A phenylalanine on a strand of desulfoferrodoxin, flanked by a leucine and a serine, marks the site approached by this 64-residue minibinder. All structures and binding effects described here are computed estimates, and none has been tested by experiment.

Target sequence: MEELFKKVNRVQDPTNLQGLEVKHAPVFRLPEVVKAGEPFTLKVTIGQTPHGMEGKHHIEWLDLYAGEVFLAHILFSPVLPRAEVEVPLVLDESTTLRARSLCNLHGVWEGTREVVVQ

Starting binder: GLEVIKIRRKARAETPEEFRREAERLVAEVKRELDERGAEPQMIIIMPDGESVVVKALGIREAN

The binder's second strand initially pairs with that target strand through backbone hydrogen bonds to His73, Leu75 and Ser77. Each step makes substitutions in the parent, meaning the best design so far, and is compared with it.

Q: Binder Ser52, on the third strand, has no steady contact with the target. Is changing Ser52 to Ala predicted to raise, lower or preserve binding?

A: It lowers predicted binding sharply, and the parent stays. The variant cannot be placed reliably on the target, a result the contacts do not explain.

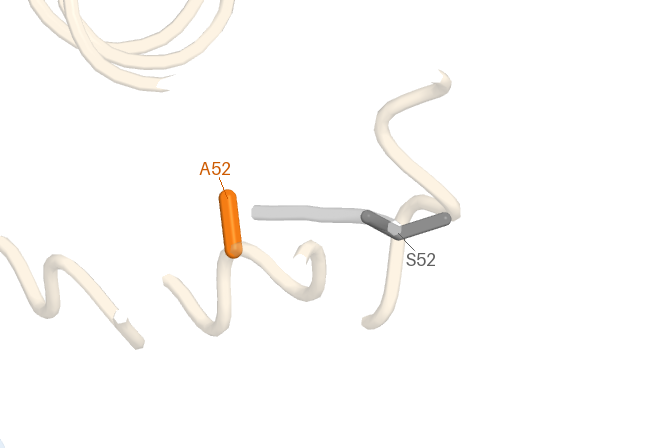
Ser52 to Ala is overlaid on the parent's pose, with the old side chain gray and the new one orange; target residues, blue in other close-ups, are too distant to appear. Only one of the repeated predictions is pictured each time, with dashes for its possible hydrogen bonds; the text follows the consensus of the predictions, so the two can differ.

Q: On the binder's second strand, Pro41 and Gln42 both make backbone hydrogen bonds to target Ser77. Is modeled binding worse or better with Pro41 to Ala and Gln42 to Trp?

A: Better in the model, and this becomes the parent. Ala41 rests against target Leu80, while Trp42 keeps the backbone pairing and covers target Leu75, Phe76 and Ser77. Binder Val27 gains contact with Leu75, and binder Met43 loses target Ile74. The broad indole ring plausibly buries more nonpolar surface, although neither substitution is tested alone.

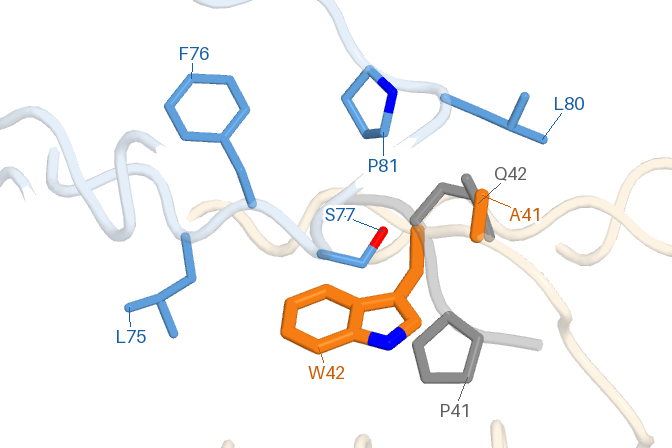
Gln42 to Trp and Pro41 to Ala are shown with target Leu75, Phe76, Ser77, Leu80 and Pro81.

Q: Binder Glu40, on the second strand, has no lasting target contact, while Trp42 covers target Leu75 through Ser77. Up, down or flat: where do Glu40 to Ile and Trp42 to Tyr send predicted binding?

A: Down, by the prediction, so neither is kept. Ile40 reaches target Leu80, and Tyr42 holds on to Ser77 but loses Leu75 and Phe76. The smaller ring may cover too little, though replacing the glutamate could also contribute.

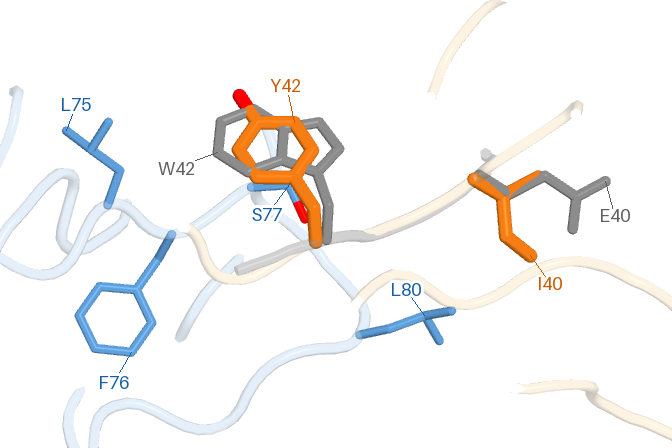
Trp42 to Tyr and Glu40 to Ile appear beside target Leu75, Phe76, Ser77 and Leu80.

Q: Binder Ala41 touches target Leu80, next to Trp42 on target Leu75, Phe76 and Ser77. Are Ala41 to Pro and Trp42 to Asn expected to raise, lower or preserve binding?

A: They lower expected binding greatly, and the parent is retained. No dependable complex emerges. Since the starting design accommodates proline here, suspicion falls on exchanging the large ring for a short polar amide, but the two effects are not separated.

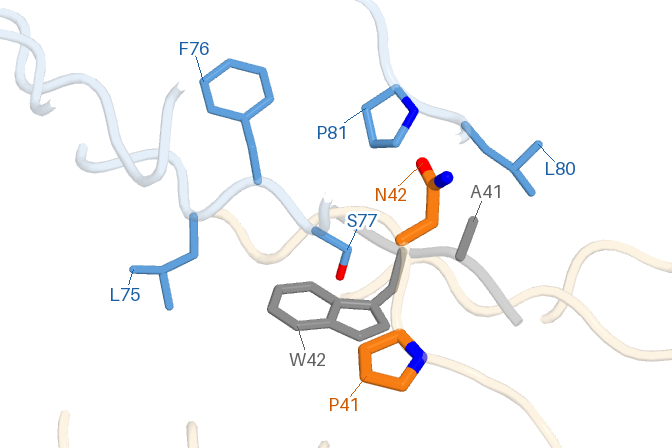
Trp42 to Asn and Ala41 to Pro are drawn with target Leu75, Phe76, Ser77, Leu80 and Pro81.

Q: Binder Ile46, on the second strand, pairs its backbone with target His73 and also packs against it. Is predicted binding worse or better with Ile46 to Ser?

A: Far worse in the prediction, so isoleucine stays. The model finds no convincing placement. Serine can make the same backbone bonds, which suggests that isoleucine's nonpolar bulk, or its preference for strands, supports the pairing.

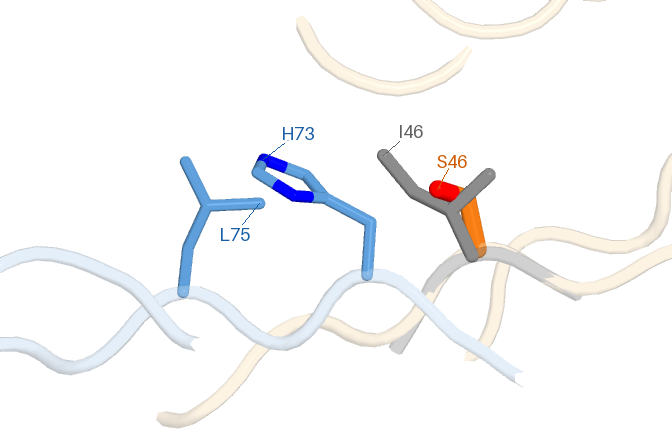
Ile46 to Ser is shown near target His73 and Leu75.

Q: Phe19 on the binder's helix lies against target Phe70, while binder Glu24 in the helix and Glu51 in a loop have no steady target partners. Is modeled binding up, down or flat with Phe19 to Tyr, Glu24 to Met and Glu51 to Arg?

A: Down steeply in the model, and all three are dropped. The binder's position becomes uncertain. A hydroxyl might disturb the contact between the rings, or the shift in charge might matter, but no single cause can be assigned.

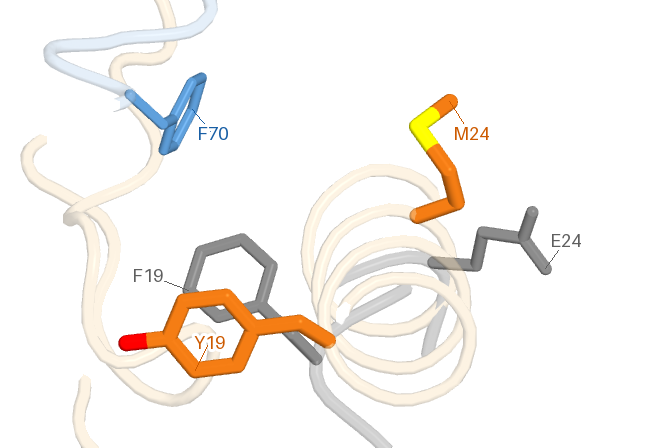
Phe19 to Tyr and Glu24 to Met appear with target Phe70.

Q: Val27 reaches from the binder's helix to target Leu75. Does Val27 to Phe raise, lower or preserve computed binding?

A: It lowers computed binding by a wide margin, and valine remains. There is no trustworthy bound arrangement. The aromatic ring is probably too large for the space where the helix meets the paired strands.

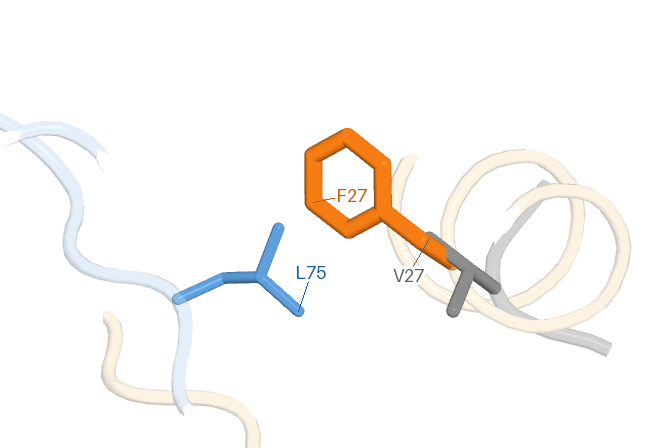
Val27 to Phe is drawn beside target Leu75.

Q: Binder Phe19 contacts target Phe70, and second-strand Ile44 meets target Leu75 through both packing and backbone pairing. Is binding expected to be worse or better with Phe19 to Met and Ile44 to Thr?

A: Much worse, the model predicts, leaving the parent in place. The variant has no reliable position on the target. Losing an aromatic contact and putting a hydroxyl beside a leucine could each be costly.

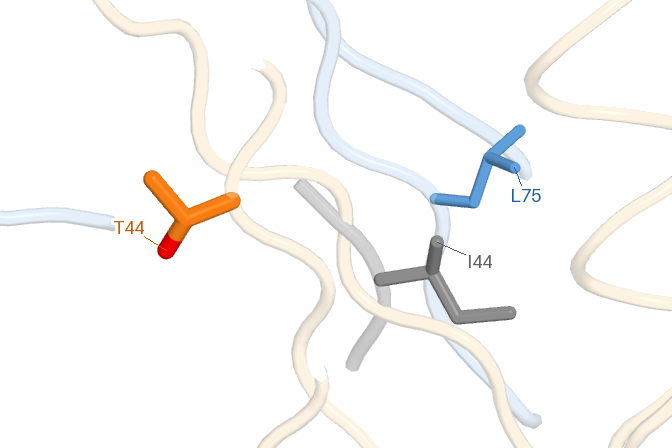
Ile44 to Thr is overlaid on the parent's pose beside target Leu75.

Q: Binder Phe19 touches target Phe70, second-strand Ile45 touches target Ile74, and third-strand Ile60 has no steady target contact. Up, down or flat: what is predicted for Phe19 to Met, Ile45 to Phe and Ile60 to Thr?

A: Predicted binding goes far down, and none is carried forward. The complex is too uncertain to read contacts from. Phenylalanine might crowd the paired strands, but the other substitutions could equally weaken the interface or the binder's fold.

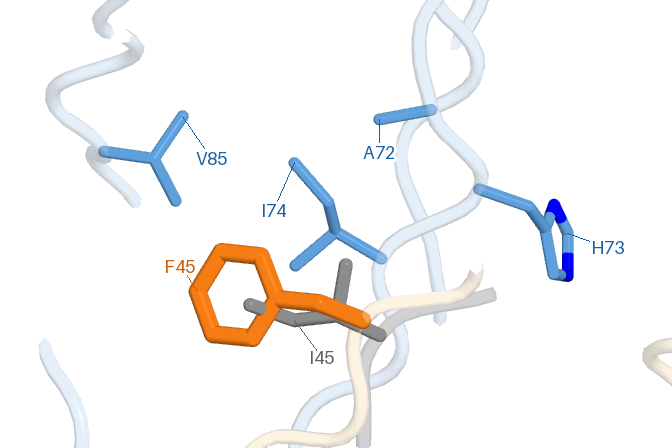
Ile45 to Phe is shown among target Ala72, His73, Ile74 and Val85.

Q: Binder Val27 sits against target Leu75. Does Val27 to Ile raise, lower or preserve modeled binding?

A: It roughly preserves modeled binding, and the parent keeps valine. Ile27 still meets Leu75, which binder Ile46 now touches too. The position seems to have room for one more carbon on a branched side chain, without clear benefit.

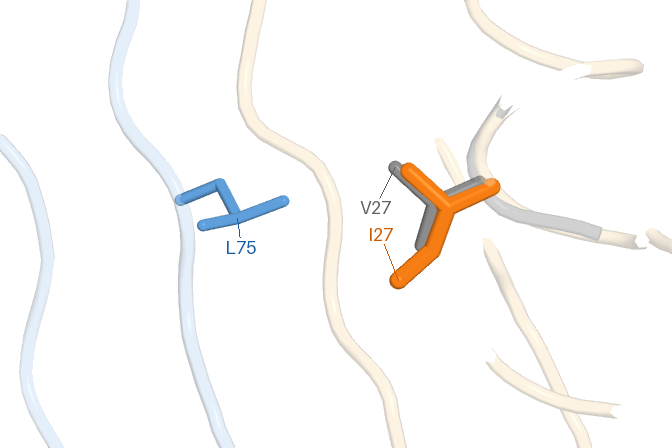
Val27 to Ile appears next to target Leu75.

Q: Binder Trp42 spans target Leu75, Phe76 and Ser77, and binder Ile44 pairs with and leans on Leu75. Is computed binding worse or better with Trp42 to Ser and Ile44 to Val?

A: Far worse, as computed, so both are discarded. No credible docking is found. Both substitutions remove nonpolar bulk around Leu75, which may leave the backbone pairing poorly supported.

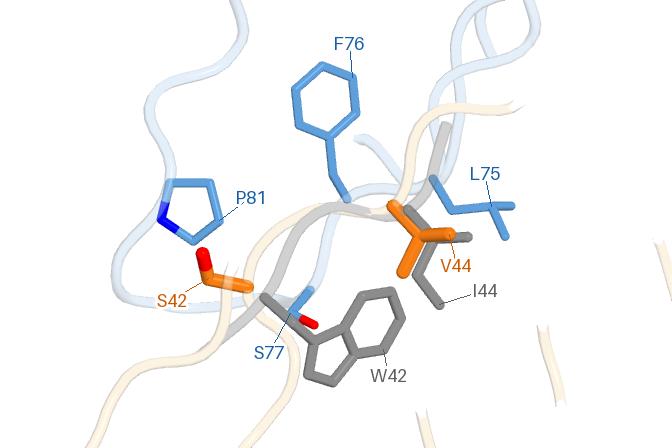
Trp42 to Ser and Ile44 to Val are drawn with target Leu75, Phe76, Ser77 and Pro81.

Q: Binder Val27 and Ile45 contact target Leu75 and Ile74 respectively, while binder Ile60 has no consistent target partner. Is expected binding up, down or flat with Val27 to Thr, Ile45 to Ala and Ile60 to Thr?

A: Down heavily in the prediction, and the parent stands. The model cannot settle on a complex. Each side chain becomes smaller or more polar, so the interface and the binder's core may both suffer.

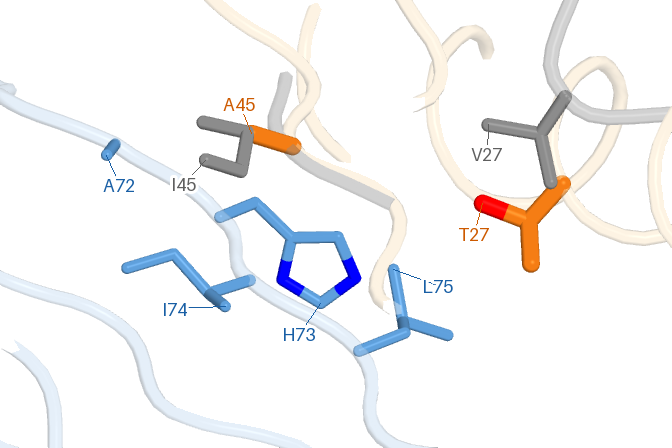
Ile45 to Ala and Val27 to Thr are shown with target Ala72, His73, Ile74 and Leu75.

Q: Arg9 on the binder's first strand makes no steady target contact, while second-strand Ala41 and Met43 touch target Leu80 and Phe76 respectively. Do Arg9 to Lys, Ala41 to Gly and Met43 to Leu raise, lower or preserve predicted binding?

A: They raise predicted binding, and all three enter the new parent. Lys9 still has no steady target partner, Gly41 only grazes target Ser77 and Leu80, and Leu43 keeps the Phe76 contact. These contacts do not explain the gain, and no one substitution can take the credit.

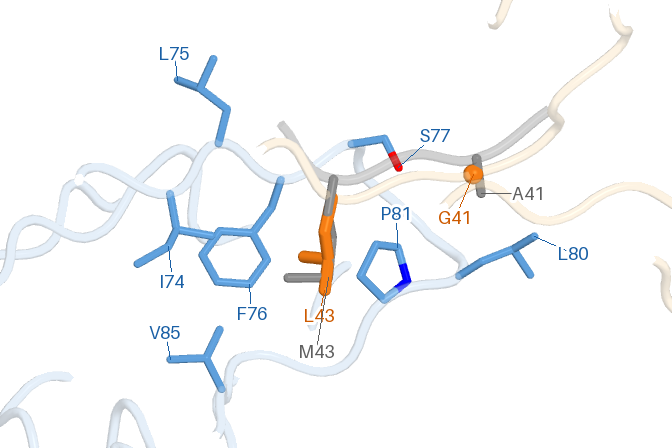
Met43 to Leu and Ala41 to Gly appear with target Ile74, Leu75, Phe76, Ser77, Leu80, Pro81 and Val85.

Q: In this parent, binder Glu40 just brushes target Leu80. Is modeled binding worse or better with Glu40 to Tyr?

A: Worse in the model, so glutamate stays. Tyr40 lies against Leu80 and binder Leu43 gains target Pro81, so added contact does not guarantee improvement. The earlier variant with Ile40 also reaches Leu80 and fares worse, suggesting that this position may suit a charged, solvated side chain.

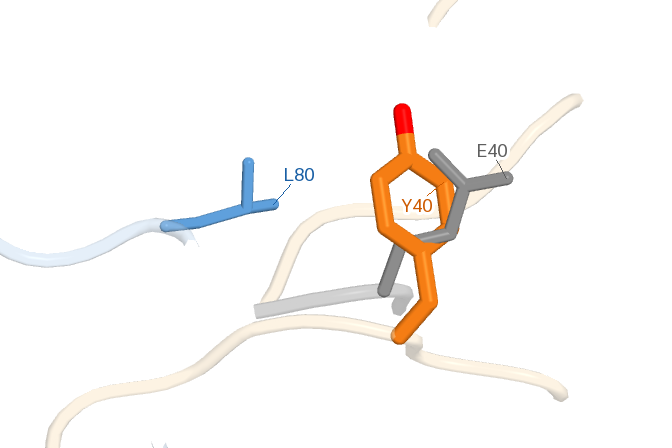
Glu40 to Tyr is drawn beside target Leu80.

Q: Binder Ile46 pairs with and packs against target His73, while its strand neighbor Met47 now only skims target Phe70 and Leu71. Up, down or flat: how do Ile46 to Glu and Met47 to Phe affect computed binding?

A: Computed binding goes far down, and the parent is unchanged. The binder cannot be positioned with confidence. As with serine, a polar replacement for Ile46 may undermine the pairing, though the new ring at position 47 could share the blame.

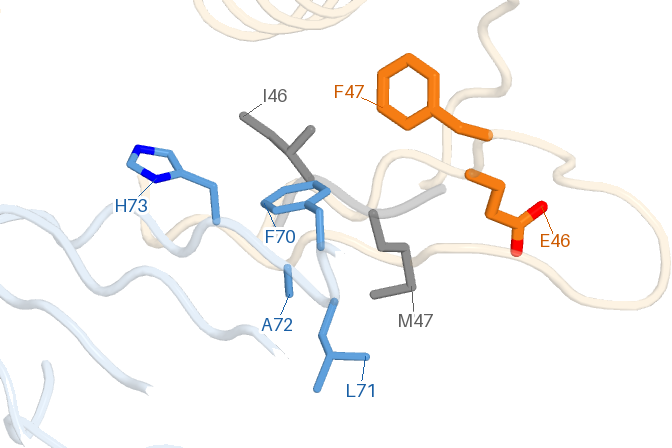
Ile46 to Glu and Met47 to Phe are overlaid on the parent's pose with target Phe70, Leu71, Ala72 and His73.

Q: Binder Leu43, on the second strand, rests on target Phe76. Is Leu43 to Gln predicted to raise, lower or preserve binding?

A: It raises predicted binding, and glutamine is kept. Gln43 packs against target Ile74, Phe76 and Val85 and hydrogen bonds to the backbone of target Glu84. Binder Ile45 gains Val85 and binder Met47 settles on target Ala72, while binder Val27 and Ile44 stop packing against target Leu75. Glutamine probably suits the position because its methylene groups maintain nonpolar contact while its amide reaches a neighboring target strand with a bond that leucine cannot make.

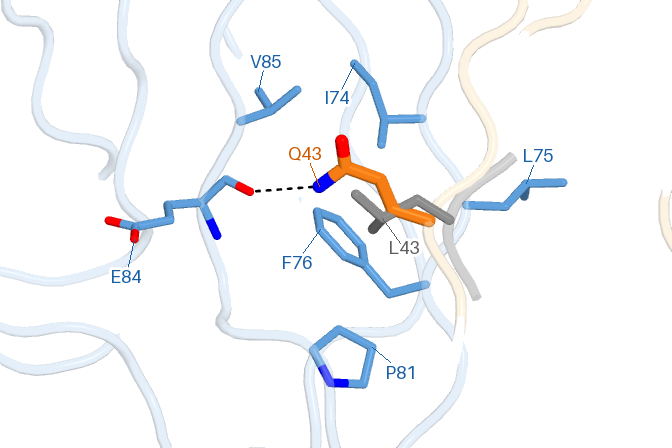
Leu43 to Gln is shown with target Ile74, Leu75, Phe76, Pro81, Glu84 and Val85.

That variant is the best design overall, carrying Arg9 to Lys, Pro41 to Gly, Gln42 to Trp and Met43 to Gln. It is predicted to bind far better than the start, with moderate confidence in its modeled interface.

Final binder: GLEVIKIRKKARAETPEEFRREAERLVAEVKRELDERGAEGWQIIIMPDGESVVVKALGIREAN

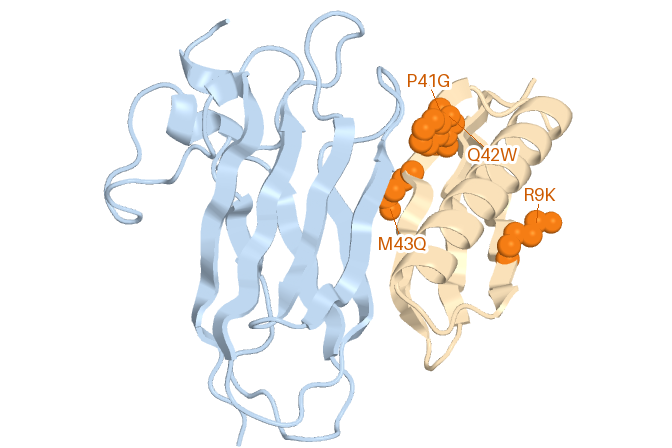
The whole final complex shows the target in pale blue and the binder in pale orange, with side chains that differ from the start as orange spheres.

Against this target, the predictions favor a binder strand whose positions 42, 44 and 46 pair with the backbone of target Ser77, Leu75 and His73. They favor a broad tryptophan at 42 over target Leu75 and Phe76, a glutamine at 43 that both packs and bonds to the backbone of target Glu84, and a branched nonpolar residue at 46. Nonpolar contacts surround these in the final model: binder Ile45 meets target Ile74 and Val85, binder Met47 meets Ala72, binder Phe19 and Pro48 meet Phe70, and binder Ile60 meets Leu80. Valine or isoleucine suits binder position 27.

In the binder, the predictions argue against phenylalanine at 27, tyrosine at 40, serine at 46 and alanine at 52. They also disfavor smaller residues at 42 and replacements for Phe19, Ile44, Ile45 or Ile60, although that evidence comes only from combined substitutions.